# Designing a nanobody against acylphosphatase

Target, acylphosphatase from Pseudomonadota: MPERKSPTPEQHSSMPDGKSPLPAASAPAADAIARRLRIHGRVQGVWYRGSATAEAARLGLSGWVRNRSDGTVEALAIGPLVKVETFVAWAHRGPENARVSRVEVFEAELERLTGFEQRPTV

Starting nanobody, numbered sequentially rather than by an antibody scheme: ELQLVESGGGLVQAGGSLTVSCAASGSTSNIYVMGWSRQAPGKERELVAEILNDGTTNYADTVKGRFTISRDNAKNTLYLQMNSLKPEDTAMYYCAAIVINYATGSQQFYWGQGTQVTVSG

Predicted structure:
């Protein structure tokens, strides 16, 4: 189902008391979704992580990207549904020198992140 | 419109050191990632090192501990310090940048012409 429109997803939840000046019902699920990706193919050593970071920045997404020791790339993308779907579509293409053979997409729980970072290989 | 020009390549003995540089000119705004790839004869181009606009660096496993990437934003210049060079490091070294074009909603790669590094012995 399409996501509802929502207030700015980068909530200012640092307010002093128990109530945020944003609408108190700022539900994370209404404003943001998370998708975890596993990307297969010739996807390491081809600037995939740098390109994914640039794409996430372009889309205003938070999350992370990392290489895995099995040769795949793993990512978490968090943000509005339409933006996350755009990121997933990009992931199927990748940067110019990548040869993406498959992208697995999983629903994921939201993480409290303020940007999109590269993480160590696991 | 963004131009990348590498320099500093050359012939060096195994175990030696060399620094290659990449000067960026033209439209340098919106660069999100810069880095180095290399291509040895008969091989595909491979990422050597990258540096993000937040300073995060990544290295290929084959160069970790020997190579250091750095960036001088005031000079719009990217560097790759290569120590403990091996014959296997022989390659054409290319500077690259990833730029976001907000008007077209796309990212674009820019590549330099390359500088040859040859490690003998």
């Amino acid at each position: 189902m399409p996501e509802r429109k929502s207030p700015t997803p980068e909530q200012h939840s640092s307010m002093p008391d128990g109530k945020s000046p944003l609408p108190a019902a700022s539900a994370p699920a209404a404003d943001a979704i998370a998708r975890r990706l596993r990307i297969h193919g010739r996807v390491q050593g081809v600037w995939y992580r740098g390109s994914a970071t640039a794409e996430a920045a372009r889309l205003g997404l938070s999350g992370w990207v990392r290489n895995r020791s099995d040769g795949t790339v793993e990512a978490l993308a968090i943000g509005p549904l339409v933006k996350v779907e755009t990121f997933v579509a990009w992931a199927h293409r990748g940067p110019e020198n990548a040869r993406v053979s498959r992208v697995e997409v999983f629903e994921a729980e939201l993480e409290r992140l303020t940007g999109f970072e590269q993480r160590p290989t696991v | 419109e963004l131009q990348l020009v590498e320099s500093g390549g050359g012939l060096v003995q195994a175990g030696g050191s060399l620094t290659v540089s990449c000067a960026a000119s033209g439209s340098t705004s919106n660069i999100y990632v810069m880095g180095w790839s290399r291509q040895a004869p008969g091989k595909e181009r491979e990422l050597v090192a990258e540096i993000l606009n937040d300073g995060t660096t990544n290295y290929a496993d084959t160069v970790k501990g020997r190579f250091t990437i750095s960036r001088d934003n005031a000079k719009n210049t990217l560097y790759l310090q290569m120590n403990s060079l091996k014959p296997e490091d022989t390659a054409m070294y290319y500077c690259a940048a990833i730029v976001i074009n907000y008007a077209t909603g796309s990212q674009q790669f820019y590549w330099g012409q390359g500088t040859q590094v040859t490690v003998s012995g």

Every structure and outcome here comes from computation, not from experiment.

## Trial 1

Do Y102W and Q107R disrupt the binder's association with the target?

Prediction: Yes, association is severely disrupted.

In the starting design, Q107 of CDR3 hydrogen-bonds to S51 and E55 on a target helix, while binder Y102 only grazes that helix. The variant has no reliable pose, so losing those bonds is only a possible explanation. The start remains the working design.

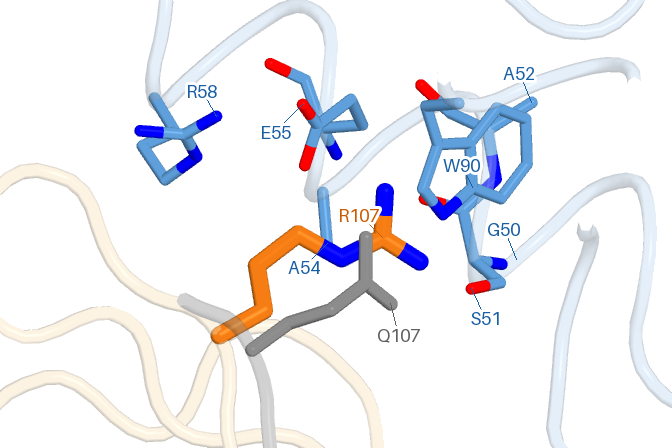
Q107R overlaid on the earlier pose near target S51, E55 and W90, with the old side chain gray, the new one orange and target residues blue. Each close-up shows one of several predicted models, with close polar atoms joined by dashes; the text counts only contacts that most of the models share.

## Trial 2

Should I prioritize Q108R when choosing which binders to make?

Prediction: Yes, prioritize it; predicted binding rises.

Neither glutamine nor arginine at this CDR3 position keeps a lasting contact with the target, so the contacts do not explain the gain. Q108R enters the working design.

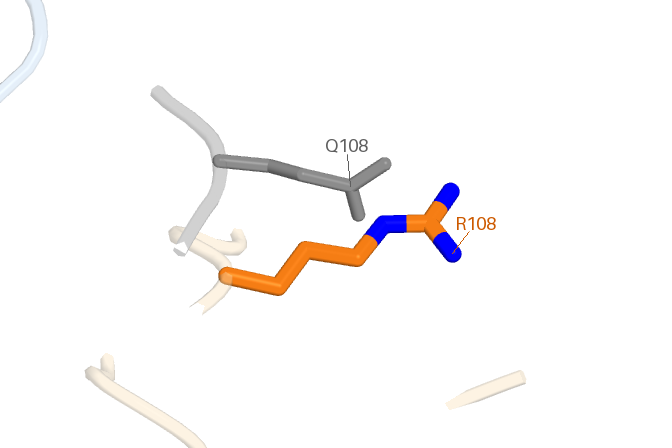
Q108R, with no target residue near enough to draw.

## Trial 3

Does the binder bind the target better with S106T and F109K?

Prediction: No, modelled binding is far worse.

Binder S106 only brushes target R58, but F109, also in CDR3, rests against target loop residues W47, P95 and E96. The variant cannot be placed reliably. Replacing that ring with a charged chain is the likelier cause, though it is not isolated. Neither change is kept.

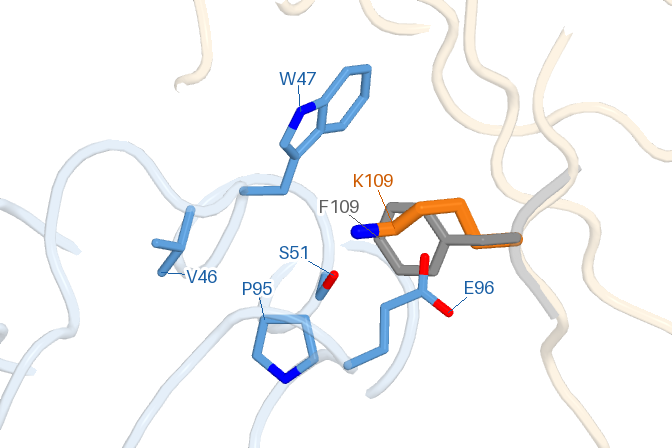
F109K overlaid on the earlier pose beside target W47, P95 and E96.

## Trial 4

How do Y102W and G105P affect this binder compared with the working design?

Prediction: The variant probably matches it.

In CDR3, the larger W102 covers target A57 as well as R58, while P105 gives up glycine's backbone hydrogen bond to target R58. Gain and loss may cancel, or both may matter little. The working design stands.

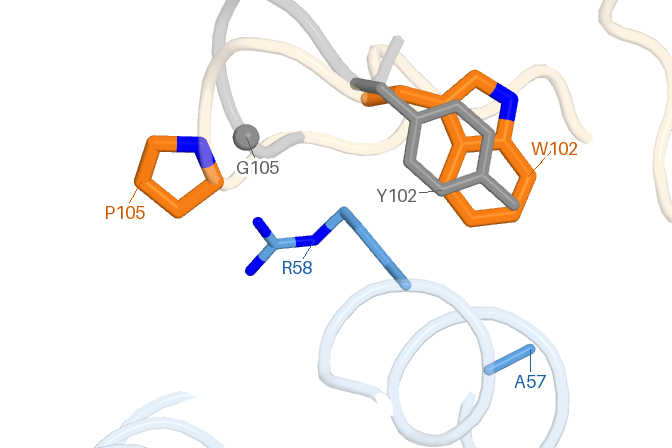
Y102W and G105P beside target A57 and R58.

## Trial 5

Is the variant with I98T and Y102G a stronger binder than the working design?

Prediction: No, it is expected to be much weaker.

In CDR3, I98 lies against target W47 and S51, and Y102 against target R58. Smaller replacements plausibly strip away nonpolar packing, but no dependable pose emerges to show it. Both are dropped.

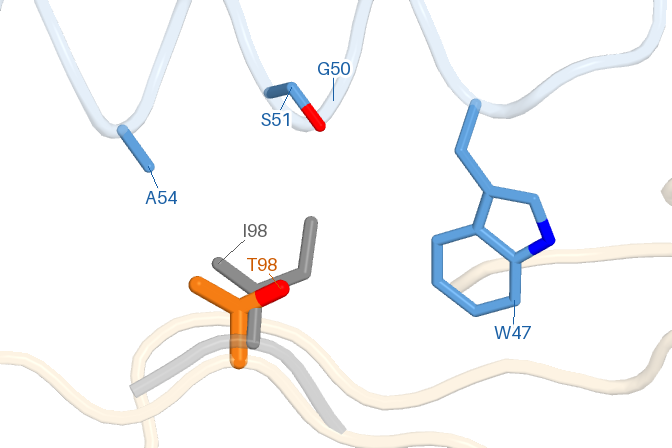
I98T overlaid on the earlier pose near target W47, S51 and A54.

## Trial 6

If we introduce G105N and F109K, should we expect the binder to improve?

Prediction: No, expect a large decline.

Binder N105 keeps the backbone bond to target R58 and adds another hydrogen bond to it. K109 still touches target W47 but leaves P95 and E96, and binder W111 loses its hydrogen bond to target E96. F109K also features in trial 3, which makes lost contact with this loop the leading suspect. Neither change is kept.

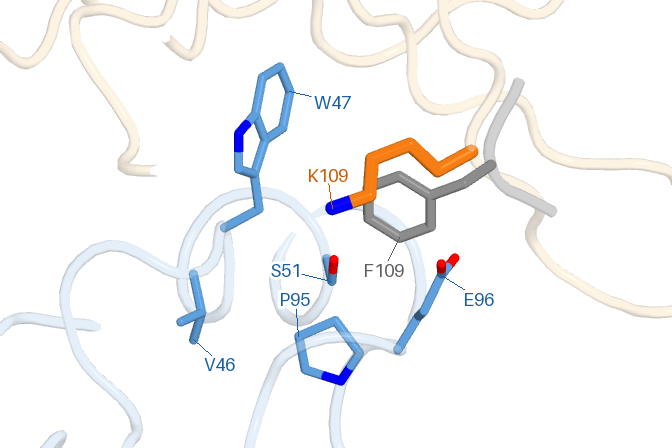
F109K beside target W47, P95 and E96.

## Trial 7

Do Y32F and G105P disrupt the binder's association with the target?

Prediction: No, association is promoted.

Lacking tyrosine's hydroxyl, F32 in CDR1 leaves target T53 but stays on A54 and A57, whose methyl groups suit a nonpolar ring. Binder P105 keeps the backbone bond to target R58 this time, and binder Q107 trades a hydrogen bond from target E55 to S51. Trial 4, level despite G105P, points toward Y32F without isolating it. Both join the working design.

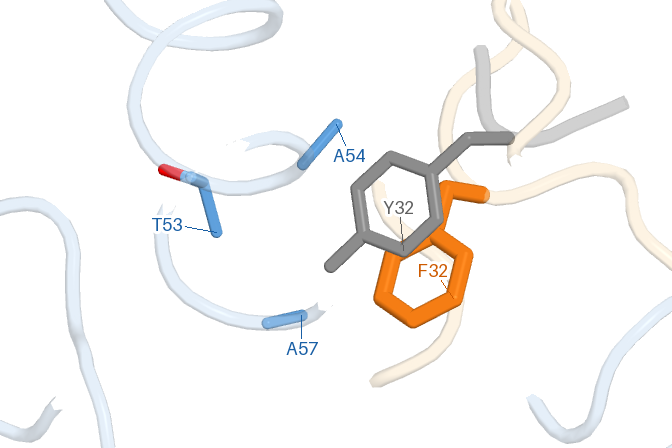
Y32F beside target T53, A54 and A57.

## Trial 8

Should I prioritize a binder with V33L, P105W and F109L?

Prediction: No, deprioritize it; predicted binding falls sharply.

Binder L33 retains valine's contacts with target W47 and G50, and W105 adds packing against target R58. L109, however, reaches only target W47, giving up P95 and E96. The binder moves, and its framework L47 loses a backbone hydrogen bond to target G45. The lost loop contact echoes trial 6, though any of the changes could contribute. None is kept.

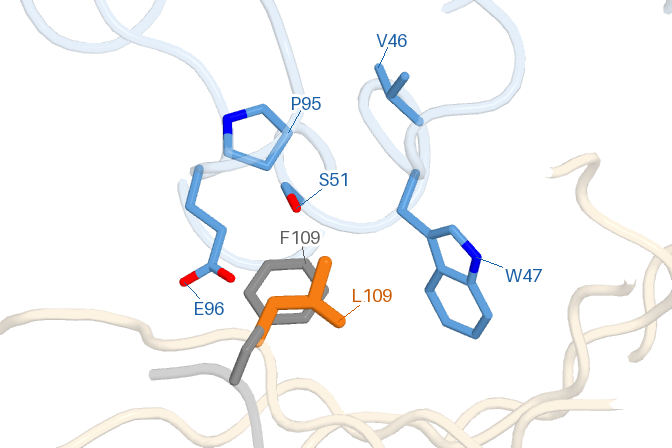
F109L beside target W47, P95 and E96.

## Trial 9

Does the binder bind the target better with F32Y, L52T and Q107G?

Prediction: No, modelled binding is worse.

Binder Y32 regains target T53, but the shorter T52 in CDR2 loses leucine's packing against target T53 and Q118. G107 forfeits the hydrogen bonds to target S51. In the altered pose, binder S106 bonds to target E55, apparently without making up the difference. The working design stands.

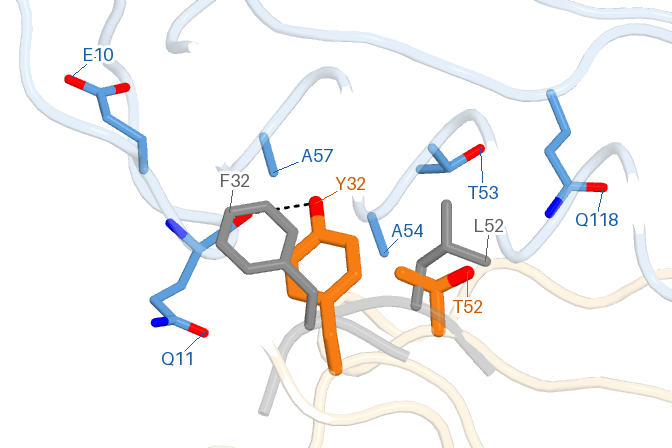
F32Y and L52T near target T53, A54, A57 and Q118.

## Trial 10

How does T104A affect this binder compared with the working design?

Prediction: It probably performs about the same.

Neither side chain at this CDR3 position stays in touch with the target, which suggests that threonine's hydroxyl contributes little. The change is not carried forward.

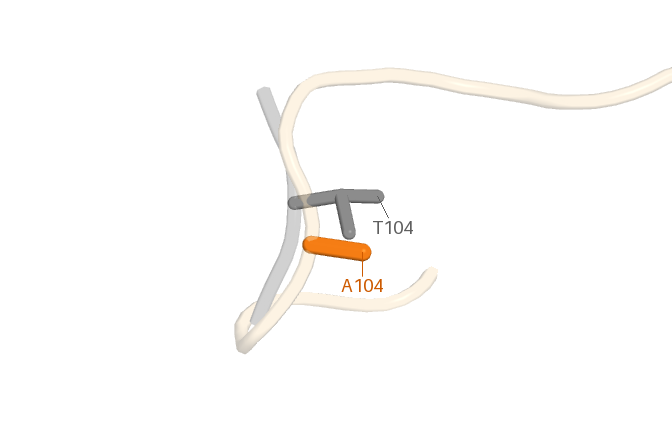
T104A, with no target residue near enough to draw.

## Trial 11

Is the variant with D54N, Y102P and T104P a stronger binder than the working design?

Prediction: No, its computed binding is about equivalent.

Binder positions 54 and 104 make no persistent contact before or after. P102 loses tyrosine's packing against target R58, but binder P105 takes it up, perhaps compensating. Binder Q107 also shifts some contact from target S51 to E55. None of the changes is kept.

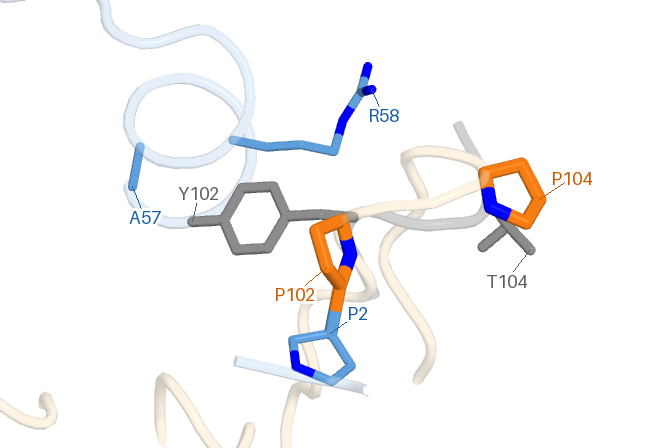
Y102P and T104P near target P2, A57 and R58.

## Trial 12

If we introduce E50V, I100D and P105N, should we expect the binder to improve?

Prediction: No, expect a steep decline.

In the working design, E50 skims target W47 and Q118, I100 sits against target A54 and R58, and the P105 backbone bonds to target R58. Aspartate might pair with arginine, but it is a poor substitute for nonpolar packing against alanine. With no trustworthy pose, the cause stays uncertain. All are dropped.

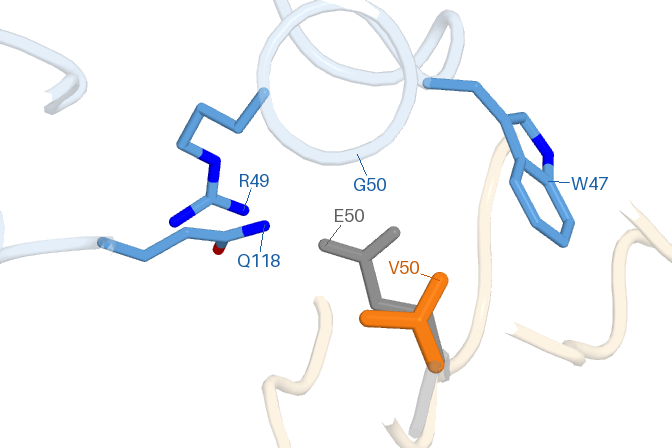
E50V overlaid on the earlier pose near target W47, R49, G50 and Q118.

## Trial 13

Do L52F and Q107R disrupt the binder's association with the target?

Prediction: Yes, association is badly disrupted.

Binder F52 adds contact with target G50. R107 leaves target S51 to lie along A54, E55 and W90, forming a salt bridge with E55 but approaching the target's positive R58. Meanwhile, binder F109 loses target P95 and E96. Repulsion and lost loop contact may outweigh the bridge. The working design stands.

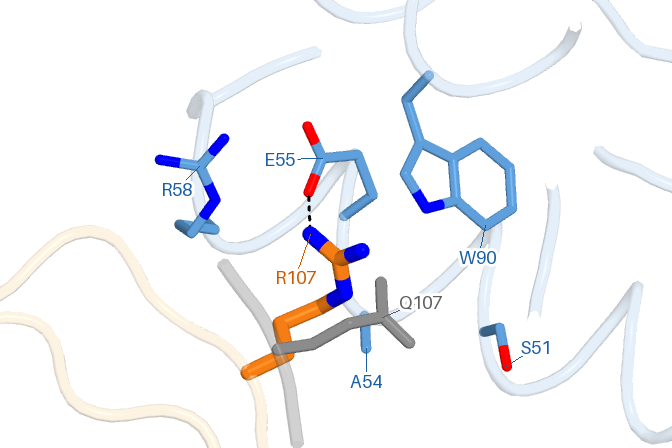
Q107R among target S51, A54, E55, R58 and W90.

## Trial 14

Should I prioritize a binder with I100Q, Y102W and F109V?

Prediction: No, deprioritize it; expected binding drops greatly.

Glutamine puts a polar group where binder I100 meets target A54 and R58, and valine is probably too short to span target W47, P95 and E96 as binder F109 does. The variant settles into no convincing pose, so both explanations are tentative. Nothing is carried forward.

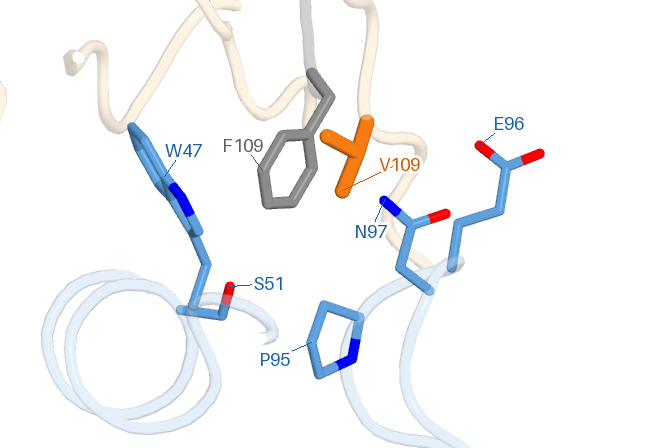
F109V near target W47, P95, E96 and N97.

## Trial 15

Does the binder bind the target better with I31T and N58R?

Prediction: No, computed binding is worse.

Position 31 in CDR1 has no lasting contact either way. In CDR2, the new arginine engages target Q118 more extensively than asparagine does, but leaves target R49. The binder repositions and loses packing against target G50, S51 and T53, which may cost more than the new bonds return. Both changes are dropped.

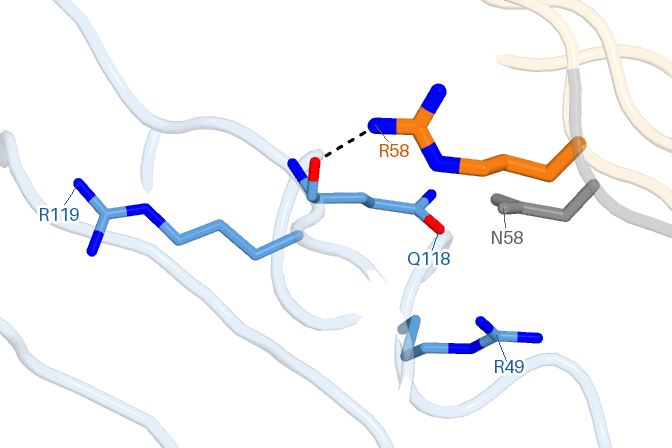
Binder N58R beside target R49, Q118 and R119.

## Trial 16

How do L52F, Q107R and F109E affect this binder compared with the working design?

Prediction: The variant probably outperforms it.

Only F109E separates this variant from trial 13, so it accounts for the reversal in this background. Binder E109 leaves target W47 but holds P95 and E96, hydrogen-bonding to the E96 backbone despite the nearby like charge.

In the shifted pose, binder R107 bridges to target E55 without crowding R58, binder F52 rests on target T53, and binder E50 gains a hydrogen bond to target W47. Glutamate may let the binder engage helix and loop together. All three changes enter the working design.

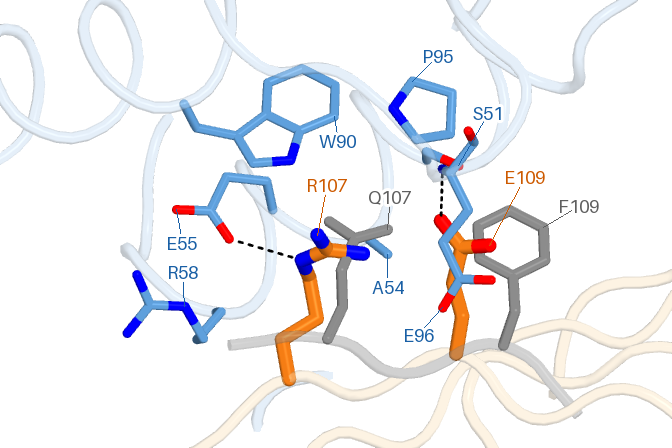
Q107R and F109E near target E55, R58, W90, P95 and E96.

## Trial 17

Is the G35A variant a stronger binder than the working design?

Prediction: No, it is modelled as far weaker.

G35 in CDR1 just reaches target W47, whereas alanine keeps no regular contact. The binder moves, losing the salt bridge from its E44 to target R42 and its packing against target R58 and W90. There may be no room here for even a methyl group. Glycine stays.

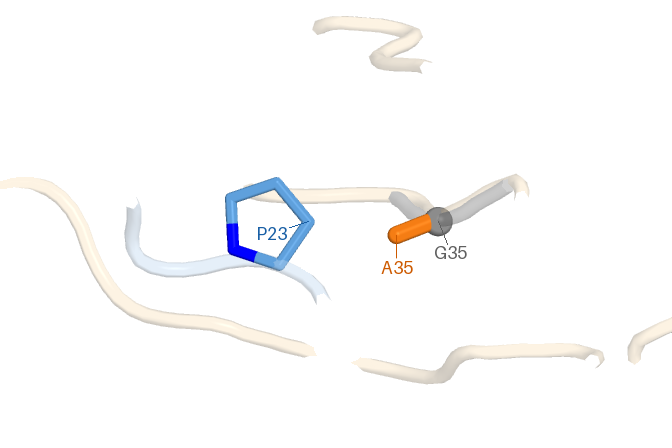
G35A near target P23, with the earlier binder overlaid on the new pose.

## Trial 18

If we introduce D54N and E109K, should we expect the binder to improve?

Prediction: No, expect a major decline.

Binder D54 only grazes target S20, while E109 holds target P95 and E96. Lysine might seem a natural partner for E96, yet the variant has no reliable pose. D54N is part of a level result in trial 11, so suspicion falls on lysine, whose side chain cannot accept a backbone hydrogen bond. Neither change is kept.

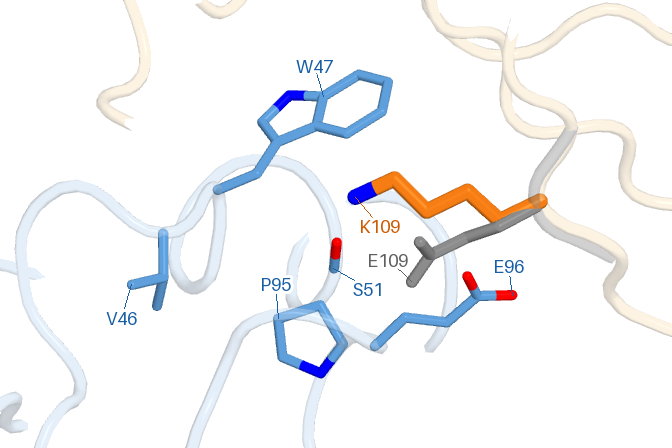
E109K overlaid on the earlier pose beside target W47, P95 and E96.

## The resulting design

The best design comes from trial 16. It carries Y32F, L52F, G105P, Q107R, Q108R and F109E, has a confidently modelled interface, and is predicted to be far better than the start.

Final sequence: ELQLVESGGGLVQAGGSLTVSCAASGSTSNIFVMGWSRQAPGKERELVAEIFNDGTTNYADTVKGRFTISRDNAKNTLYLQMNSLKPEDTAMYYCAAIVINYATPSRREYWGQGTQVTVSG

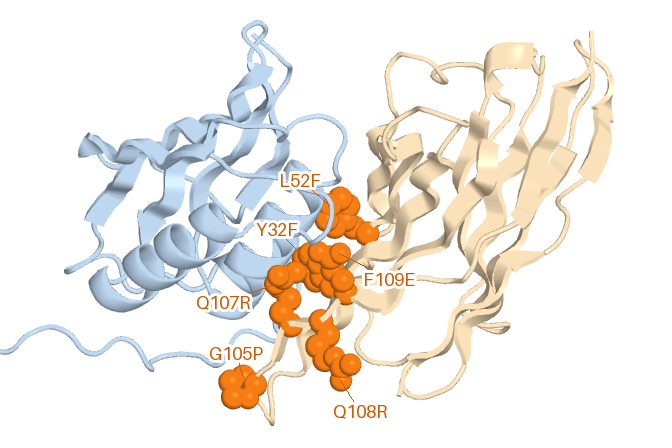
The whole final complex, with the target pale blue, the binder pale orange and side chains that differ from the start as orange spheres.

## What does this target want from a binder?

The predictions favor a close, mostly nonpolar fit around target W47, supplied by binder V33, L47, A96, I98 and W111, with a hydrogen bond from E50 and glycine at 35. Along the target helix from T53 to R58, they favor aromatic or aliphatic side chains at binder positions 32, 52 and 100.

Polar anchors complete the modelled interface: binder E44 pairs with target R42, the binder's L47 backbone with target G45, binder R107 with target E55, and binder E109 with the backbone of target E96. Arginine at 107 is favored only alongside E109; otherwise, Q107 with F109 fares better. Binder R108 helps for no visible reason, while positions 102 and 104 can tolerate change.

The predictions argue against enlarging binder G35. Less certainly, since these changes come with others, they also disfavor polar residues at 98 or 100 and lysine, leucine or valine at 109. Every variant seen to let go of target P95 and E96 fares far worse, even when it gains attractive contacts elsewhere.